A tryptophan on a short helix was the most distinctive residue of this site, with phenylalanines, a leucine and several charged side chains nearby. It belongs to the target, a CBS domain-containing protein from Actinomycetota, and the starting design was a helical minibinder of 64 residues. The structures and binding effects described here may be plausible, but they were all computed and none was measured.

Target sequence: MFVQDIMVSDLVTIGPSASIADAAAVMLQKGTTSLFVTHSDKLLGIITDSDILYSVVAQGFAPTEHQIWEFMDFNPPIANPGMDILALISLMDRYRLTKLPVIEEGKLIGTVTLADIAAKLDLM

Starting binder: MKLTEEERKKRLREFAKSLMRYIIDDDDEIAEILEDVMADFPDISVEDVMEDAREELEREEEEQ

Predicted starting complex, target first:
């Protein structure tokens, strides 16, 4: 079983020059705690609700006056379609993440989550 | 409260290095992304940021 067998193509993305306030609004609107930061179909990084809370709000920075690229993670772990599910689980565990971007030939093509893995394995 | 100009410039160089090292091998595409995020930067150019980022990457590789 490979990442391509469980991934979804429903992406929630945002551009790097959007504000932190815009990121929070998209998270609220889409019901998600993280966004893939993109240019065209290239993944530039990841921004999370924890980043906004701890790196922006808790530091006293104004979310309307700061851009996403200033605070996003530039080097998040990624999956690829041919990755084995055991390798994917190990990667998620190492980084303490439940959601990863799927990259093929440098392009963001999908999302894979721990919940999706659990759903596929729960065949009974 | 805002990041200082020096903090933003340091972050910008780290972003440029990430694009060059991991994401994009086309300099025109890198420049396009940097032009977008640098729209409000005074007194520095995309070309200078890219040159500085490359020099930092080269130094880091020599230190390995």
């Amino acid at each position: 079983m490979f990442v391509q067998d469980i991934m979804v193509s429903d992406l929630v993305t945002i551009g790097p020059s959007a504000s932190i306030a815009d990121a929070a609004a998209v998270m609220l609107q889409k019901g998600t705690t993280s966004l893939f930061v993109t240019h065209s179909d290239k993944l530039l990084g990841i921004i999370t609700d924890s980043d906004i809370l701890y790196s922006v709000v808790a530091q006293g920075f104004a979310p309307t006056e700061h851009q996403i690229w200033e605070f996003m993670d530039f080097n998040p772990p990624i999956a690829n379609p041919g990755m084995d599910i055991l390798a994917l689980i190990s990667l998620m565990d190492r980084y303490r993440l439940t959601k990863l971007p799927v990259i093929e030939e440098g392009k963001l093509i999908g999302t894979v989550t721990l919940a999706d893995i659990a759903a596929k394995l729960d065949l009974m | 409260m805002k990041l200082t100009e020096e903090e933003r410039k340091k972050r910008l160089r780290e972003f440029a290095k990430s694009l060059m090292r991991y994401i994009i091998d086309d300099d025109d595409e890198i420049a396009e992304i940097l032009e977008d995020v640098m729209a409000d930067f005074p007194d520095i150019s995309v070309e200078d940021v890219m040159e500085d980022a490359r020099e930092e990457l080269e130094r880091e590789e020599e230190e390995q």

The tryptophan is the target's W69. Below, mutated positions always belong to the binder, and the residues they touch belong to the target. Each mutant was built on, and compared with, the current lead, meaning the best design up to that point.

The first mutant was M1->K/L3->M, in the binder's N-terminal loop. M1 had rested against G60 and F61 and hydrogen bonded through its backbone to A62 and H66, while L3 touched F61, H66, E70 and F71. The pair was predicted to stabilize the complex and became the current lead. K1 added hydrogen bonds to the Q59 and G60 backbones, and M3 lay against F71 with a backbone bond to H66. Better polar anchoring of the terminus may explain the gain, though neither mutation was tested alone.

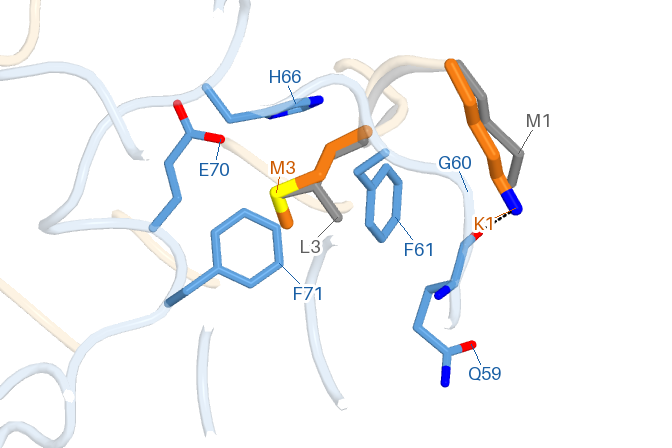
M1->K/L3->M near target Q59, G60, F61, H66, E70 and F71, with old side chains gray, new ones orange and target residues blue. These views use one predicted model apiece and draw its polar contacts as dashes; the text goes by what most predictions agree on, which may be fewer bonds.

In I33->V/V49->F, the helix 2 isoleucine had touched H39 and L44, whereas V49 in helix 3 had no lasting contact. Predicted affinity was essentially unchanged, so the lead stayed. The shorter V33 kept H39 but no longer reached L44, suggesting that this contact was dispensable. F49 remained off the interface.

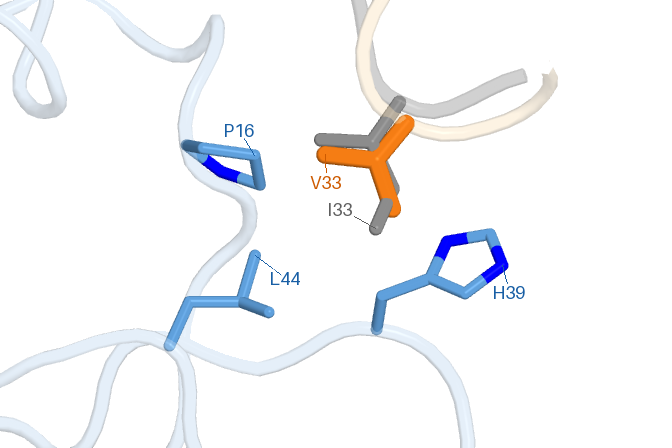
I33->V with target P16, H39 and L44.

S18->H/A39->P replaced a helix 1 serine lying against F74 and a loop alanine away from the target. It scored below the current lead. H18 touched F74 and N75 and hydrogen bonded to the F74 backbone, while P39 made no steady contact. The added contacts do not explain the loss; the proline may have strained the binder's loop.

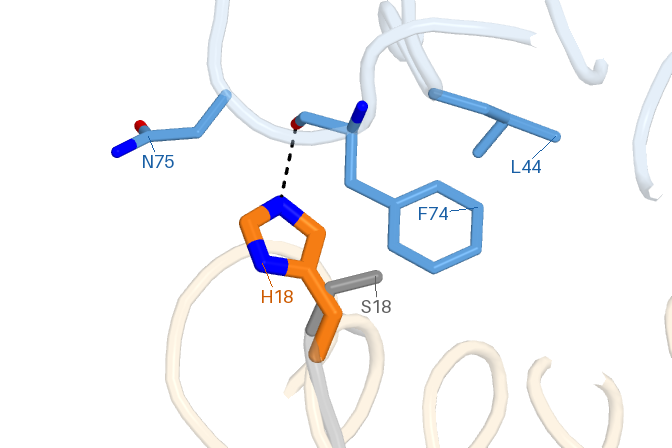
S18->H beside target L44, F74 and N75.

Next came L12->Y/L19->S, both in helix 1, where L12 had leaned on W69 and L19 only grazed L44. Predicted affinity decreased sharply. Y12 still met W69 and S19 still grazed L44, but the binder's K1 lost its bonds to Q59 and A62. Putting polar groups in place of the leucines may have disturbed the binder's own hydrophobic packing.

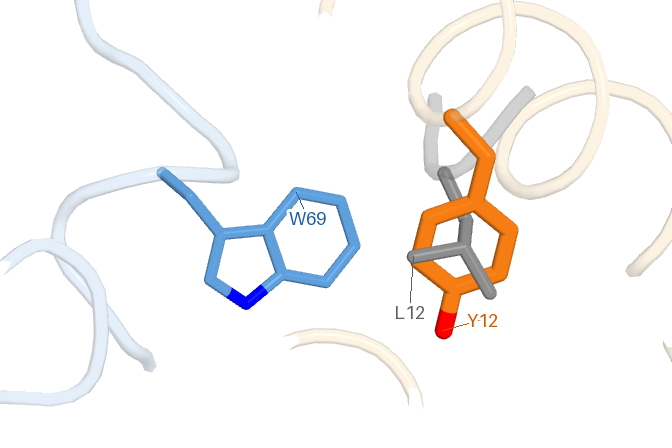
L12->Y next to target W69.

R11->I/V37->K changed a residue on each of the first two helices. R11 had stretched across W69, E70 and F74 and hydrogen bonded to the backbones of E70 and M72, and V37 had nestled among P16, S17 and W69. This mutant scored far below the current lead, and no reliable bound arrangement emerged. Isoleucine cannot donate side-chain hydrogen bonds, and lysine brings charge to a largely nonpolar spot, so either could have been responsible.

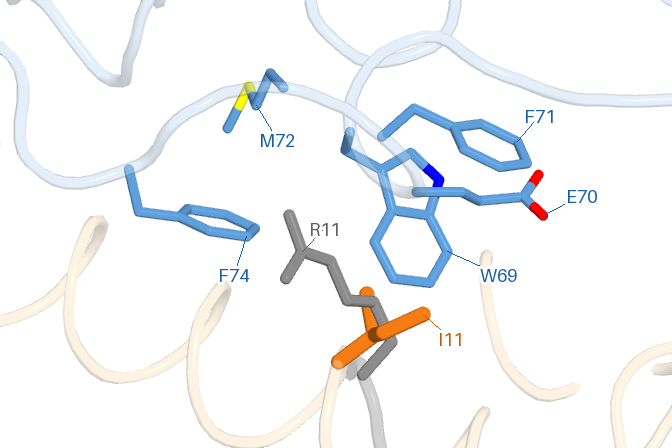
R11->I with target W69, E70, F71, M72 and F74.

K1->R/I33->V altered the lysine contacting the Q59 to A62 stretch, along with the isoleucine against H39 and L44. It was expected neither to help nor to hurt. R1 retained F61 and the backbone bond to G60 but gave up Q59 and A62, and V33 again lost L44. The precise bonding pattern at the terminus apparently had some latitude.

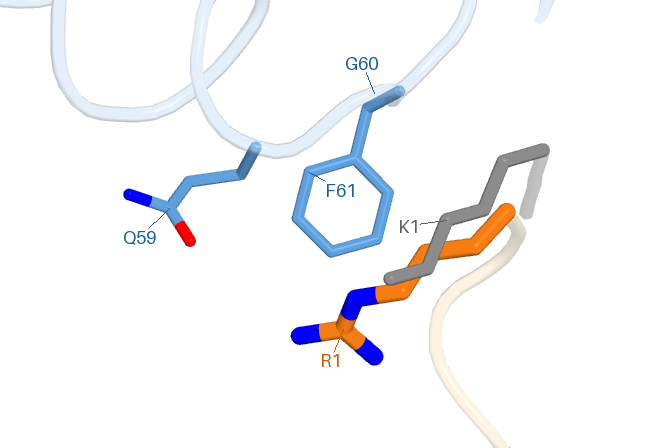
K1->R near target Q59, G60 and F61.

With R8->Y/F41->I, the residues replaced were a helix 1 arginine salt bridged to E70 and a loop phenylalanine touching W69. The mutant scored level with the current lead. Y8 settled against W69, while I41 had no steady contact. One aromatic contact may have substituted for another, or both original contacts may have mattered little.

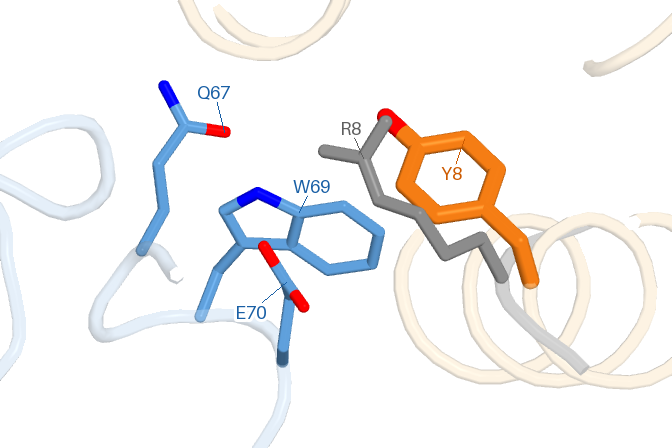
R8->Y with target Q67, W69 and E70.

E7->A/E29->Q removed two negative charges. E7 in helix 1 had no regular partner, and E29 in helix 2 had touched H39 and formed a salt bridge with K42. Predicted affinity increased, and this became the current lead, retaining K1 and M3. Q29 still lay against K42, the binder's R8 now rested on W69 and E70, and its Y22 reached K42. Less negative charge may suit an acidic target, and alanine favors helices, but the two mutations cannot be separated here.

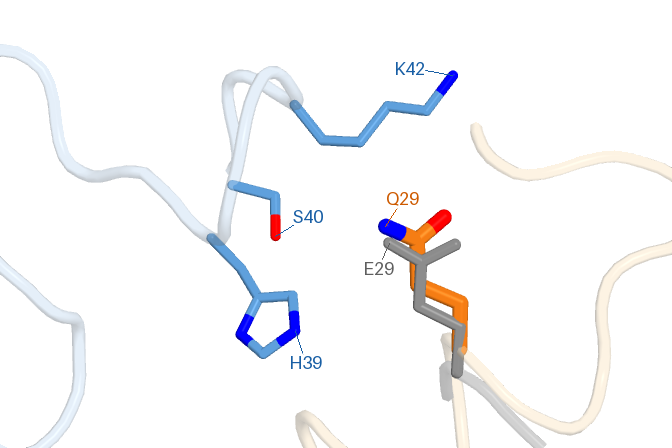
E29->Q near target H39, S40 and K42.

S18->H/A39->P was then applied to the new lead, where S18 still touched F74 and A39 still had no partner. It was predicted to destabilize the complex severely. H18 again engaged F74 and N75, and P39 stayed out of contact, while the binder's R8 lost Q67 and W69. The larger residue may have shifted helix 1, although the proline remained an equally possible cause.

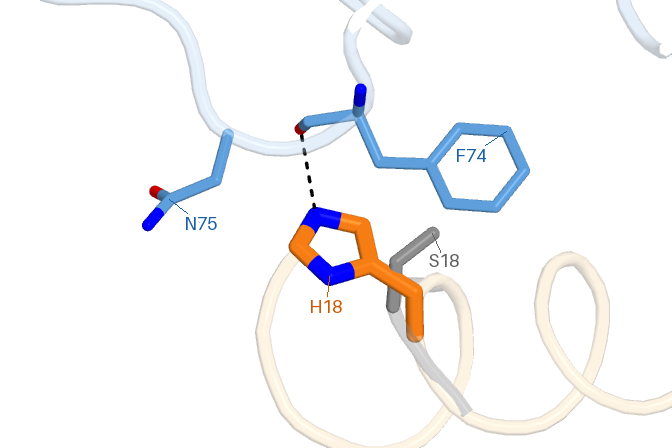
S18->H with target F74 and N75.

R8->M/V37->A replaced an arginine that by now hydrogen bonded to Q67, touched W69 and paired with E70, plus the valine among P16, S17 and W69. The combination was expected to hurt badly. M8 stayed against W69 and E70 without the polar bonds, and A37 reached only W69. Since an earlier mutant had tolerated losing R8, the gap left beside P16 and S17 seemed the likelier cause.

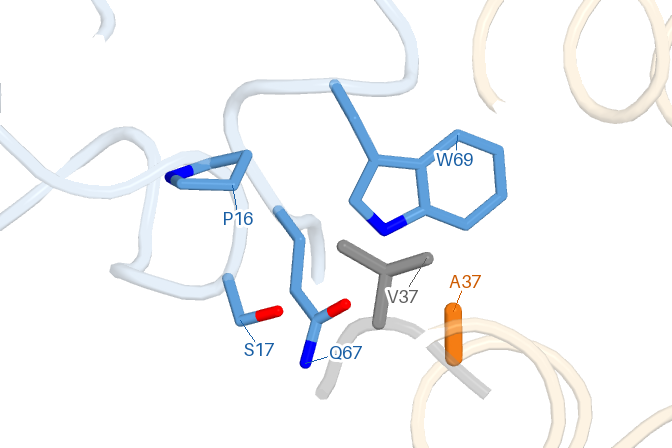
V37->A among target P16, S17, Q67 and W69.

In K2->R/Q29->L, the original side chains had rested against E65 and K42, respectively. Predicted affinity held steady, and the lead was kept. R2 formed a salt bridge with E65, and L29 maintained the K42 contact. An exposed ion pair often gains little because it competes with water, which could explain the flat result.

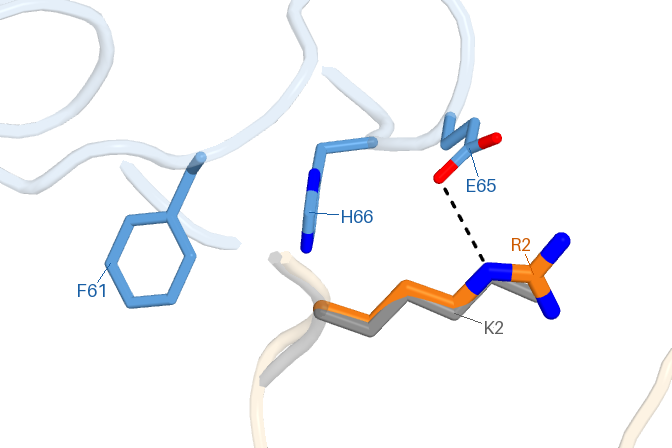
K2->R near target F61, E65 and H66.

S18->R/F41->L changed the serine beside F74 and the phenylalanine beside W69. This one scored below the current lead. R18 touched F74 and N75, hydrogen bonding to the backbone of the former and also to the latter. L41 fell away from W69, as did the binder's R8. Again a larger residue at 18 had added contacts in a poorer design, so crowding was plausible, though L41 may have contributed.

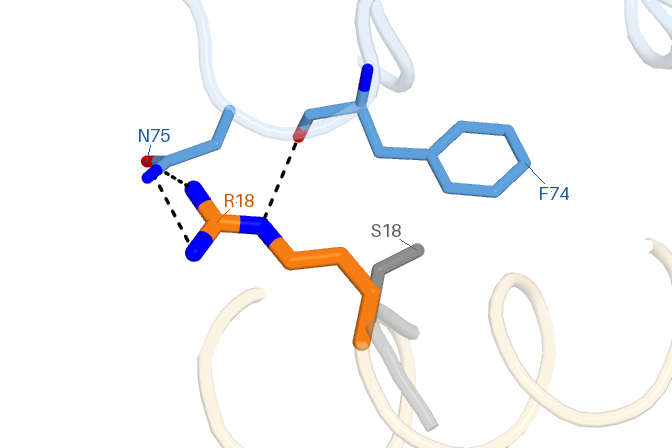
S18->R with target F74 and N75.

R8->I/F41->I took away the arginine's contacts with Q67, W69 and E70 and the ring next to W69. The predicted stability of the complex barely moved. Both isoleucines only brushed W69, while the binder's R11 gained a hydrogen bond to the W69 backbone. Neither R8 nor F41 appeared essential, so the earlier tolerance probably did not depend on tyrosine's ring.

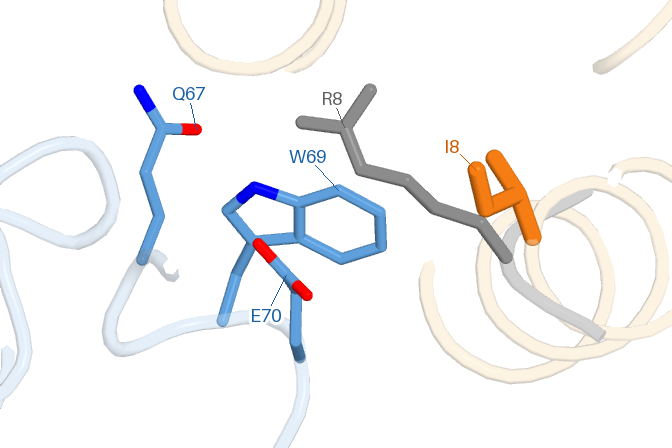
R8->I with target Q67, W69 and E70.

R11->N/Y22->F involved two helix 1 residues that bonded to target backbone. R11 held E70 and M72 while covering W69 and F74, and Y22 held L43 and G106 while touching K42. Predicted affinity decreased steeply. N11 touched only W69, and F22 had no lasting contact. Asparagine was probably too short to span arginine's site, and phenylalanine lacks tyrosine's hydroxyl, so both anchors were lost together.

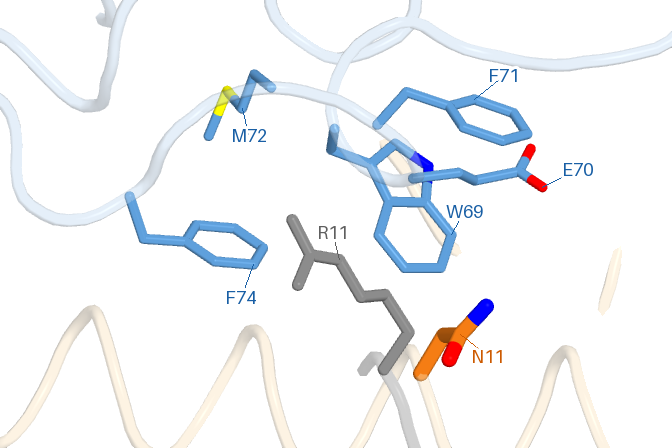
R11->N beside target W69, E70, F71, M72 and F74.

R8->A/D36->L replaced the arginine at Q67, W69 and E70 and a helix 2 aspartate hydrogen bonded to S17. The mutant scored far below the current lead. A8 had no steady contact, and L36 lay against P16 and S17 without the hydrogen bond. Given the earlier tolerance at position 8, losing the polar partner for S17 was the stronger suspect, although alanine may simply have been too small.

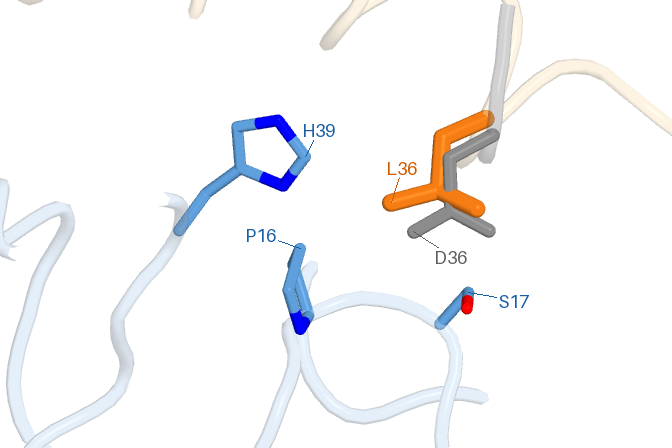
D36->L near target P16, S17 and H39.

E32->Q/I33->F changed neighbors in helix 2, where E32 had hydrogen bonded to H39 and I33 had touched H39 and L44. It was predicted to destabilize the complex strongly. Q32 lost H39, while F33 kept the old contacts and extended to P16. The carboxylate may have been the better partner for histidine, or the ring may have been too bulky for a position that had accepted valine.

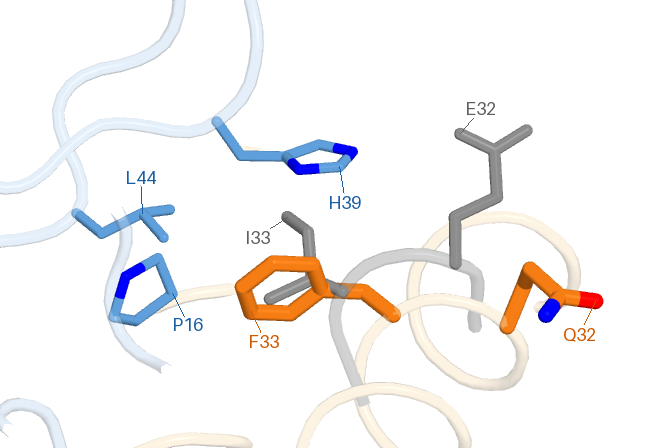
E32->Q/I33->F with target P16, H39 and L44.

I33->V/V37->F altered the isoleucine against H39 and L44 and the valine among P16, S17 and W69. It was expected to hurt considerably. V33 touched only H39, and F37 kept the valine's partners, but the binder's R8 lost Q67, W69 and E70. Because mutants containing V33 had twice been neutral, the likely cause was F37, whose ring may have wedged the surfaces apart.

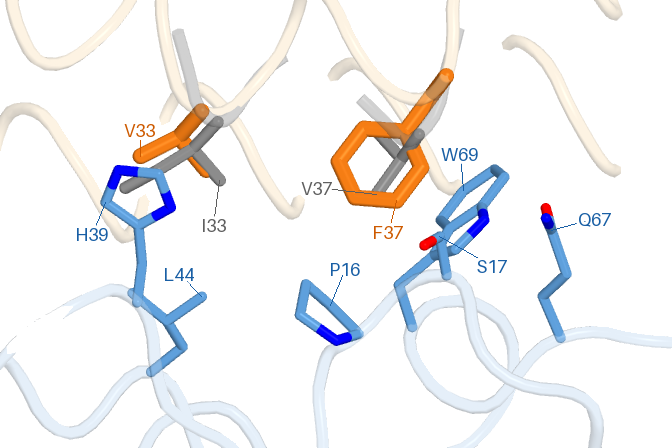
I33->V/V37->F among target P16, S17, H39, L44, Q67 and W69.

The best design overall was therefore M1->K/L3->M/E7->A/E29->Q, which scored above the starting binder and had a confidently predicted interface.

Final binder: KKMTEEARKKRLREFAKSLMRYIIDDDDQIAEILEDVMADFPDISVEDVMEDAREELEREEEEQ

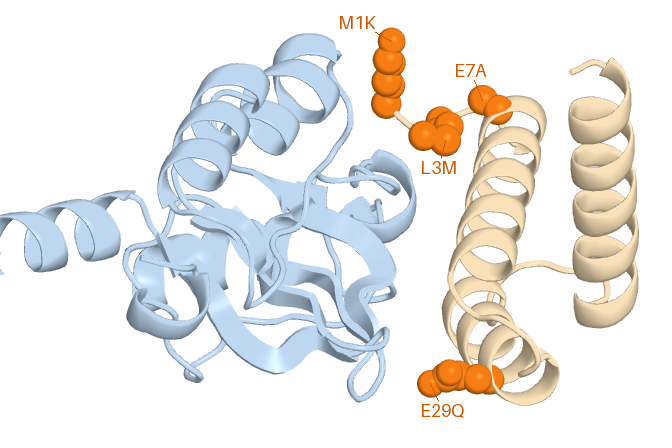
The whole final complex, with the target pale blue, the binder pale orange and the side chains that differ from the start as orange spheres.

For this target, the predictions favored nonpolar cover over W69, L44 and F74, supplied by the binder's L12, V37 and the unmutated F15, with hydrogen bonds around it. Position 37 seemed to need a compact hydrophobe, since mutants with alanine, phenylalanine or lysine there all scored far lower. The favored polar anchors were a long arginine at 11 for the E70 and M72 backbones, tyrosine at 22 for the L43 and G106 backbones, and carboxylates at 32 and 36 for H39 and S17. Mutations always came in pairs, so these assignments remain inferences.

The predictions also favored a basic residue at 1 with methionine at 3, and neutral residues at 7 and 29. Positions 2, 8 and 41 allowed some variety, and 33 accepted isoleucine or valine. What they disfavored was bulk at 18, 33 or 37, polar replacements for the leucine pair at 12 and 19, and possibly proline at 39, even where a mutation added contacts with the target.